# Side-chain changes in a minibinder against a CENP-V/GFA domain protein

The target was a CENP-V/GFA domain-containing protein from Gammaproteobacteria, and the starting design was an 80-residue minibinder. All structures and changes in binding described here came from computation, not experiment.

Target: MLSGSCLCGAVSYEIDAPIESASHCHCSQCRKAHGAAFATYGKVRREAFRYVAGADAVAEYHSSPGVTRTFCRHCGSNLQWLGGNEDPTYTSIALGTLDSPLPSVAQRHIYVGSKADWYVIADDLPQEHQY

Starting design: GLSLKELMRKMYKAYNADKDPEKALKYVEKALEELEKNGFDFSLKEQFDPYLNVESEEDYDEEFKKELEAWKEFIEKELQ

Structure prediction before any mutation:
Amino acid sequence: MLSGSCLCGAVSYEIDAPIESASHCHCSQCRKAHGAAFATYGKVRREAFRYVAGADAVAEYHSSPGVTRTFCRHCGSNLQWLGGNEDPTYTSIALGTLDSPLPSVAQRHIYVGSKADWYVIADDLPQEHQY
Amino acid sequence: GLSLKELMRKMYKAYNADKDPEKALKYVEKALEELEKNGFDFSLKEQFDPYLNVESEEDYDEEFKKELEAWKEFIEKELQ
């Protein structure tokens, strides 16, 4: 059982399955949504993810056809990315909101063709130009 | 008329902020008309590139048209 929460604590969630992989997404939407060089999302079975408090504070932004980004309306913490070309049985969780330890997970950089020009990737993780 | 970028900004506002899918649909339709008339501005590639999923040097007009048509279909289904 993994758990996480937004910055102000109004929203919390639980995950009853492993996070199968993590992506450091450099696409322009992720950079703008998070105000950062990239956004890190963990992939998990959709049925294993549930909001356990503050579901009424979860807001949605539909950034692309069939794509939903959720966040706390009070503090702005990003929570989920779902839809689009991702397998519909999965959801992606903004890993910065995770409260549980996650000692090891397979990681990669995606959309590196859109990487911010002021950021340098210095790790040896795999890099993909696209998804 | 409004540029493609301005039309998309208005569509996103109508859909997400105003919660007005009928207005958002009208902006998608205007964006399709603008794309047909003036094409995709290649200088905007950096703003749309990762989401347009353009893997090759082929026609950005065609790829953006696919995205606008997907928006139209998605919103139309909601309005049914």

The binder's first helix laid Y12, Y15 and N16 along the target strand spanning Y61 to S64. From its fourth helix, E67, A70, W71 and F74 gathered around the adjoining target loop at P65 and G66. In a binder loop, P50 met target C27 and Y111, while Y51 met target Q29 and S64.

1. W to R at position 71 was predicted to impair binding severely. The tryptophan had rested against target H62, S64 and P65, and with arginine no reliable complex emerged. A flexible, charged chain probably could not replace that broad ring, so W71 stayed.

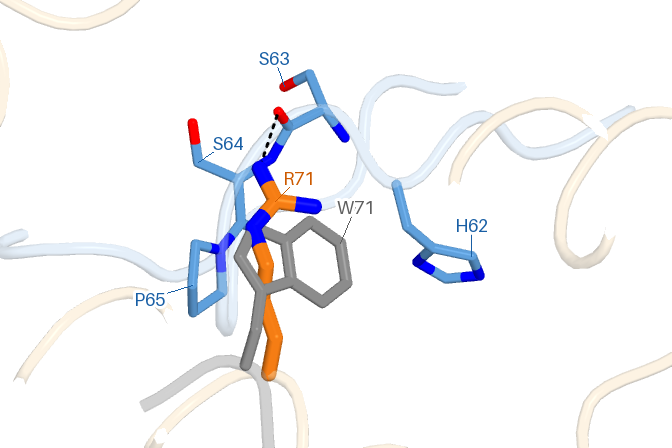
W to R at position 71 near target H62, S64 and P65, with the old side chain gray, the new one orange and target residues blue. Only one of the repeated predictions is pictured each time, with dashes for its possible hydrogen bonds; only those that persist from model to model count as bonds in the text.

2. E to D at position 46 and Y to F at position 51 together left predicted binding about unchanged. D46 gained a hydrogen bond from its backbone to target S28, while F51, lacking a hydroxyl, lost the bond to target S64. Gain and loss may have cancelled, and neither mutation was kept.

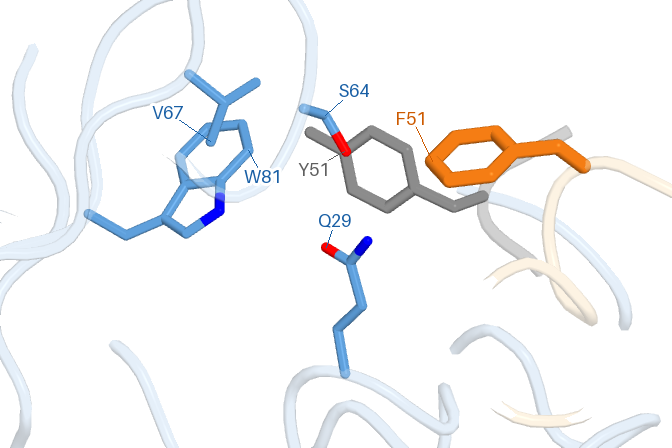
Y to F at position 51, with target Q29, S64, V67 and W81.

3. F to V at position 74 was expected to enhance affinity. Phenylalanine had lain against target G66, whereas valine met P65. The compact, nonpolar side chain probably fitted better against the proline ring. This variant became the working design.

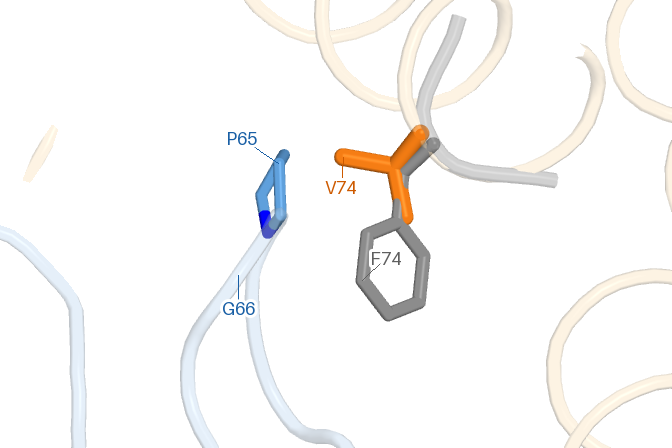
F to V at position 74, with target P65 and G66.

4. For W to V at position 71, the predicted effect was strongly negative. No dependable pose remained, and the mutation was dropped. Valine is nonpolar but presumably too small to span target H62, S64 and P65 as tryptophan did.

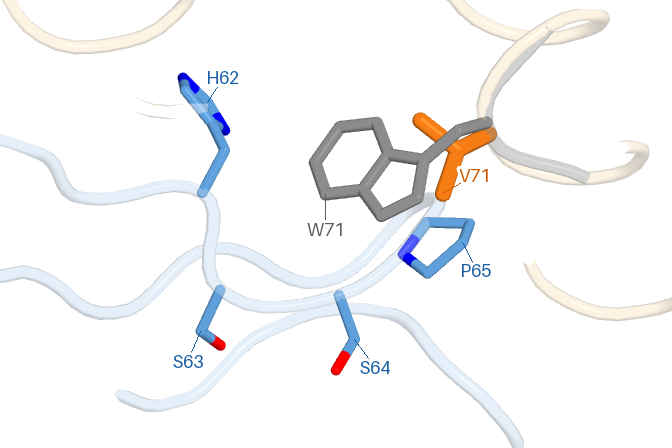
W to V at position 71, overlaid on the earlier design's pose, with target H62 to P65.

5. Combining N to I at position 16 with W to Y at position 71 underperformed badly in silico, leaving no credible pose. Isoleucine could not make the hydrogen bond from N16 to the backbone of target H62, and tyrosine offered a smaller ring than tryptophan. Either could have been responsible, and both were discarded.

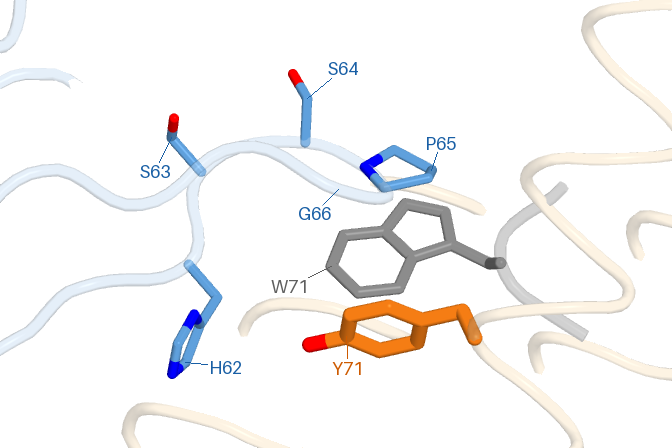
W to Y at position 71, with target H62 to G66.

6. N to I at position 16, paired with E to I at position 46, was predicted to bind far more weakly. The complex could not be placed reliably, and the working design stood. Besides the N16 hydrogen bond, this pair removed a salt bridge that E46 by now made with target R31. The recurrence of I16 cast suspicion on it without isolating it.

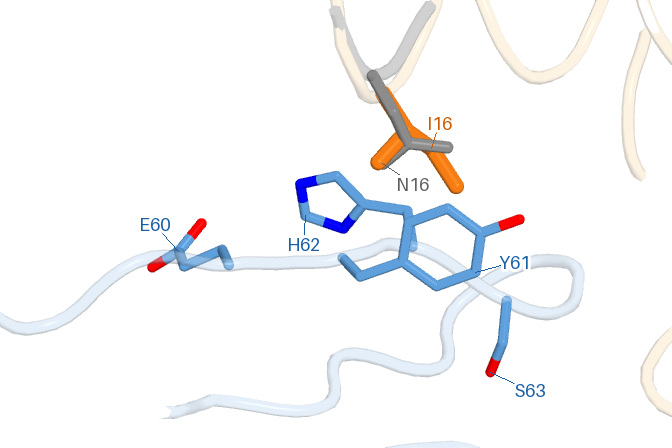
N to I at position 16, overlaid on the earlier design's pose, with target E60 to S63.

7. E to D at position 46 with E to K at position 55 had an essentially neutral predicted effect. The shorter D46 kept the backbone bond to target S28 but lost the bridge to R31, suggesting that the bridge was dispensable. Position 55 made no lasting contact with either charge. Neither mutation was adopted.

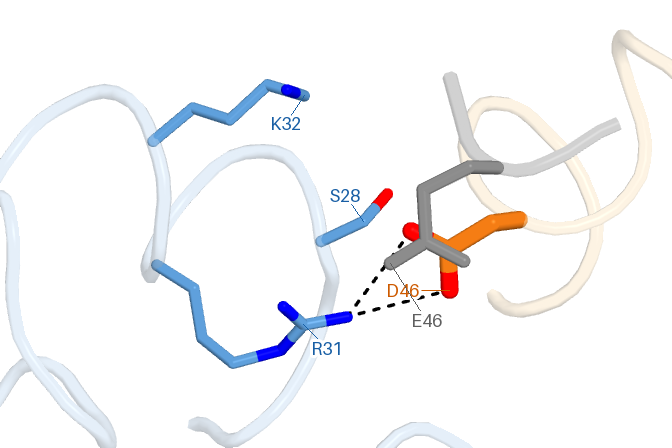
E to D at position 46, with target S28, R31 and K32.

8. A to V at position 70 and V to E at position 74 were expected to reduce affinity sharply. Both original residues had touched target P65, and the variant had no trustworthy pose. Crowding at 70 or a charge beside the nonpolar proline could explain this. Both mutations were set aside.

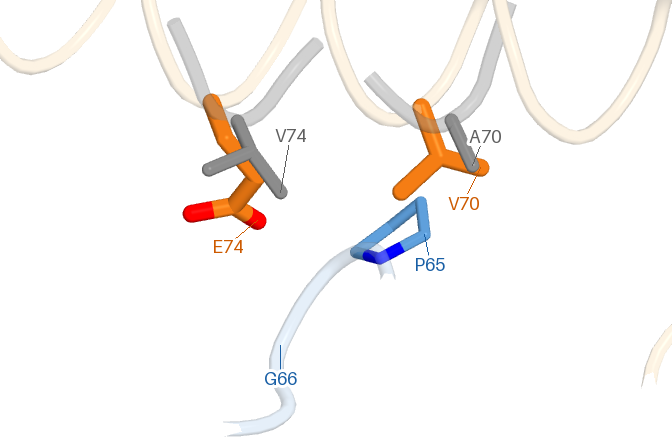
A to V at position 70 and V to E at position 74, with target P65 and G66.

9. Q to W at position 47 performed much like the working design in silico and was not retained. Glutamine had only grazed target S28 and Q29, and the large ring did little more, also brushing K32. Elsewhere, binder N53 reached target Q130 while Y51 lost its packing against target Q29.

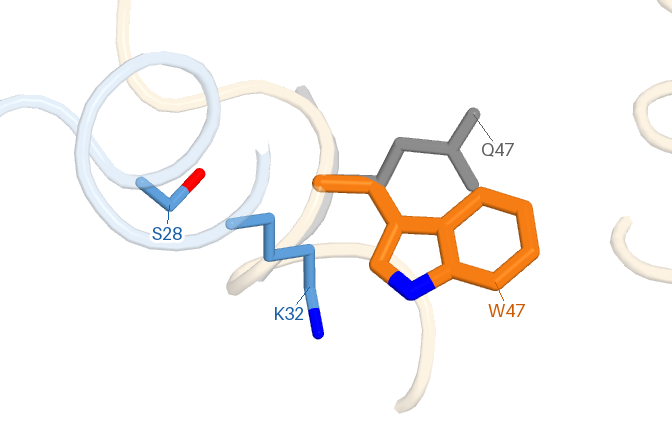
Q to W at position 47, with target S28 and K32.

10. Y to P at position 12 with Y to W at position 51 was predicted to impair binding. P12 lost the packing and hydrogen bond to target S63, and proline also tends to disrupt helices. W51 gave up the hydrogen bond that tyrosine had come to make with target Q29, and found no stable partner. Either loss may have mattered, so both tyrosines stayed.

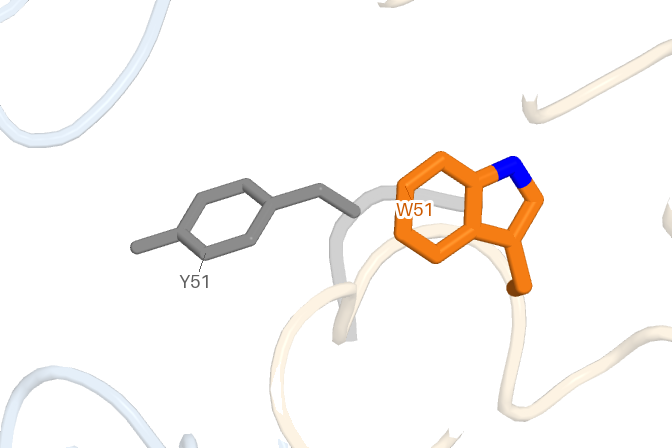
Y to W at position 51, with the old binder overlaid on the new pose and no target residue close enough to draw.

11. K to T at position 13 and D to L at position 49 outperformed the working design in silico and were both carried forward. T13 made no persistent contact, and L49 merely skimmed target S28. Neighbouring P50, however, traded target C27 and Y111 for packing on Q29 and backbone hydrogen bonds to S28 and S114. The benefit may have come from a resettled loop, though neither mutation could be credited alone.

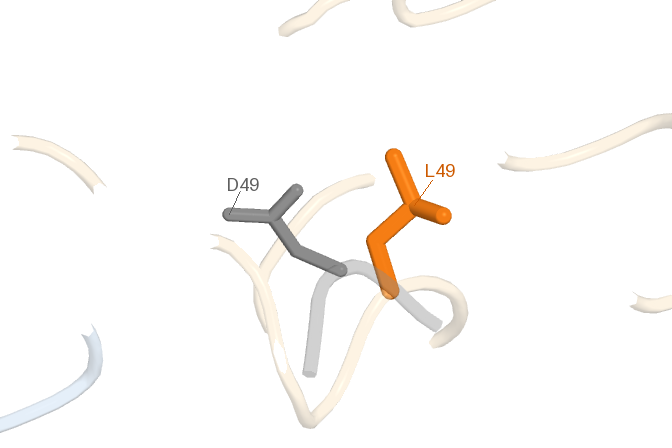
D to L at position 49, with no target residue close enough to draw.

12. With E to V at position 46 and L to F at position 52, the predicted effect was negative, and the pair was dropped. V46 kept the backbone bond to target S28 but lost the bridge to R31, while F52 added packing on target S114. Since variants with D46 had tolerated lacking that bridge, these contacts did not readily explain the decline.

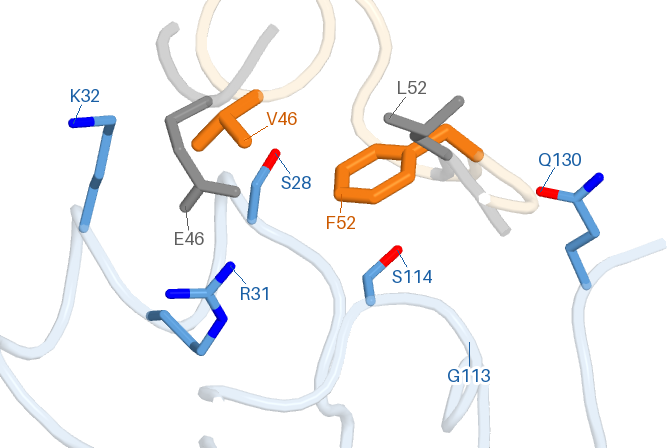
E to V at position 46 and L to F at position 52, with target S28, R31, S114 and Q130.

13. E to D at position 46 with E to M at position 67 was predicted to bind more tightly and became the working design. D46 exchanged the bridge to target R31 for packing on S28, and the backbone of binder Q47 gained a hydrogen bond to target Q29. M67 touched target P65 as glutamate had, but without a charge. That may have suited the proline better, although methionine was never tested alone.

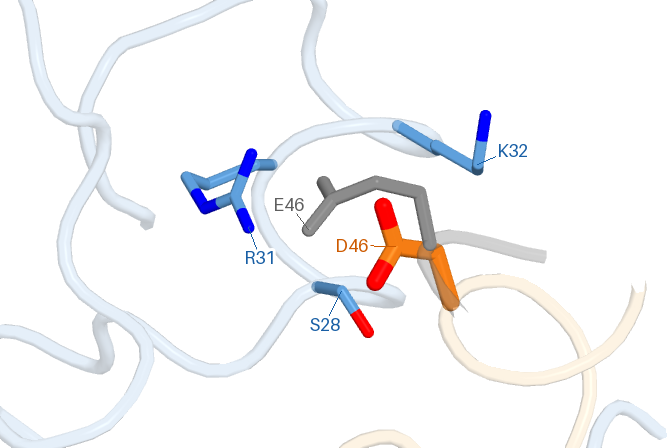
E to D at position 46, with target S28, R31 and K32.

14. Y to W at position 12 and P to D at position 50 were expected to reduce affinity greatly, and no convincing pose was found. Y12 had lain against target Y61 and S63, while P50 had contacted target C27, S28, Q29 and S114. A bulkier ring at 12, or a looser, charged loop at 50, could have upset the fit. Neither was kept.

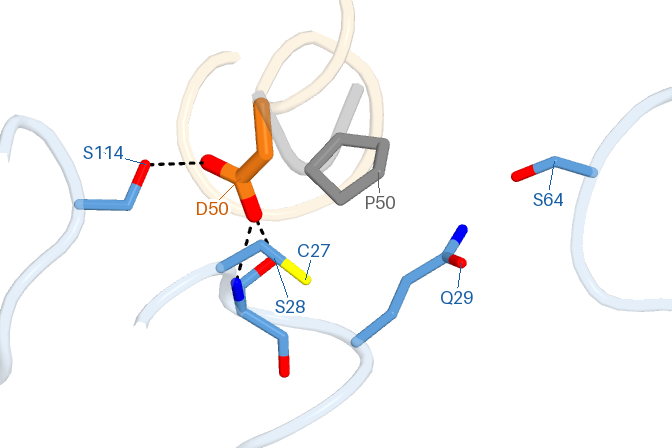
P to D at position 50, with target C27, S28, Q29, S64 and S114.

15. N to T at position 16 plus Q to R at position 47 underperformed by a wide margin in silico and was rejected. The pose became uncertain. Threonine may have been too short to reach the backbone of target H62, or arginine may have been repelled by target K32.

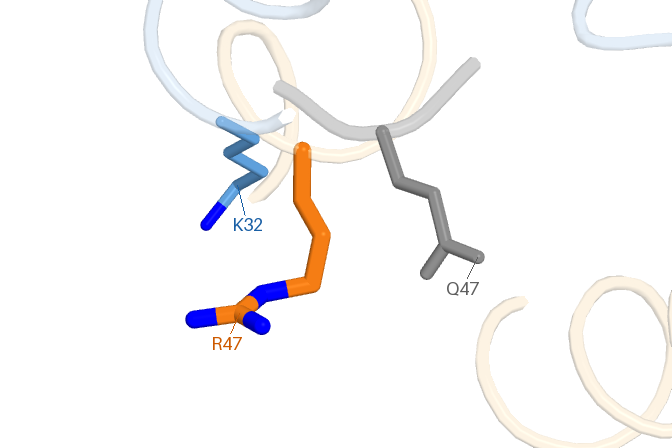
Q to R at position 47, with target K32.

16. F to Y at position 48 made no appreciable difference to predicted affinity and was not taken up. Both rings scarcely reached target Q29, so the added hydroxyl apparently found nothing useful to do.

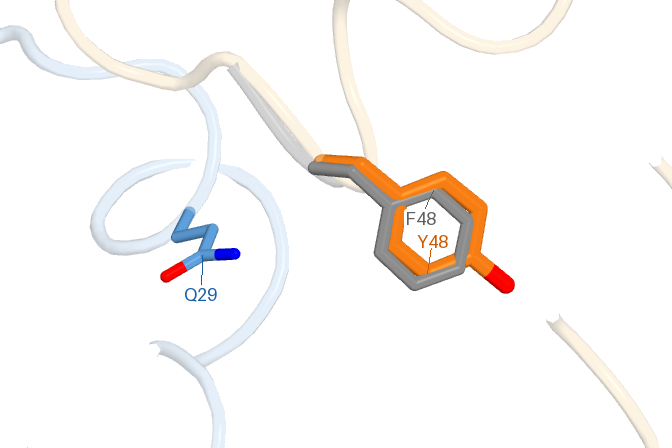
F to Y at position 48, with target Q29.

17. Y to F at position 12 with F to H at position 48 was predicted to bind about as well as the working design, which stood. F12 lost the hydrogen bond to the backbone of target S63 but still lay against Y61 and S63, suggesting that the ring mattered more than its hydroxyl. H48 remained marginal to the interface.

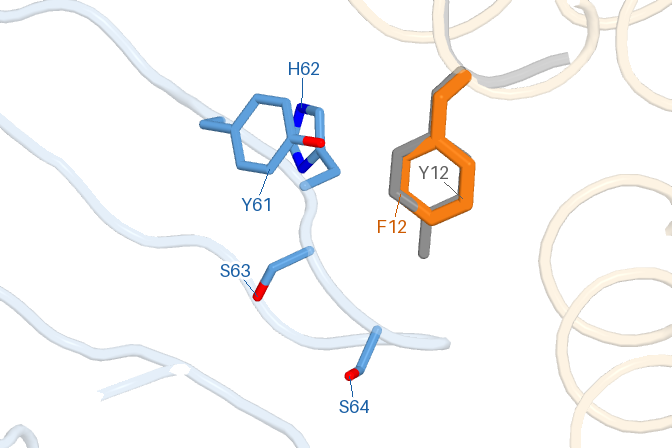
Y to F at position 12, with target Y61 to S64.

The best design was variant 13, carrying T13, D46, L49, M67 and V74. It was predicted to bind far more tightly than the starting design, with a confidently modelled interface.

Final design: GLSLKELMRKMYTAYNADKDPEKALKYVEKALEELEKNGFDFSLKDQFLPYLNVESEEDYDEEFKKMLEAWKEVIEKELQ

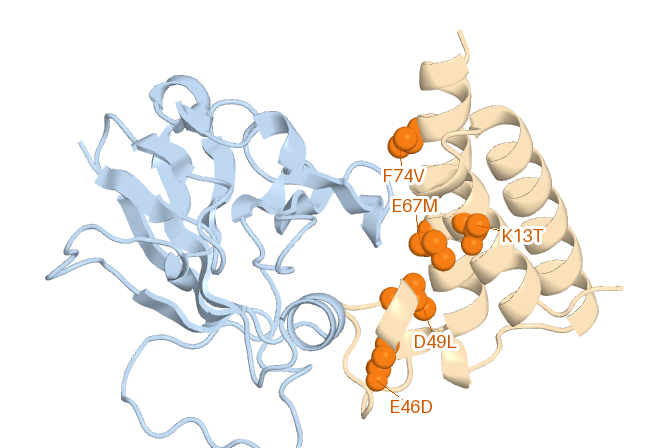
The final complex, with the target pale blue, the binder pale orange and side chains that differ from the start as orange spheres.

Against this target, the predictions favored tryptophan at binder position 71, spanning target H62, S64 and P65, with small nonpolar residues at 70 and 74 and methionine at 67 around that proline. Along the target strand, they favored tyrosine or phenylalanine at 12 and asparagine at 16, with Y15 resting on target H62. The case for N16 was indirect, since it was never changed alone.

Near target C27 to Q29, the favored arrangement used backbone hydrogen bonds from D46, Q47 and P50, with no apparent need for a salt bridge to target R31. Position 48 accepted several rings, and extra bulk at 47 brought no gain. The predictions argued most clearly against replacing W71. More tentatively, from paired mutations, they discouraged losing N16 or P50, placing proline at 12, using branched nonpolar residues at 46, or putting a charge at 74 beside target P65.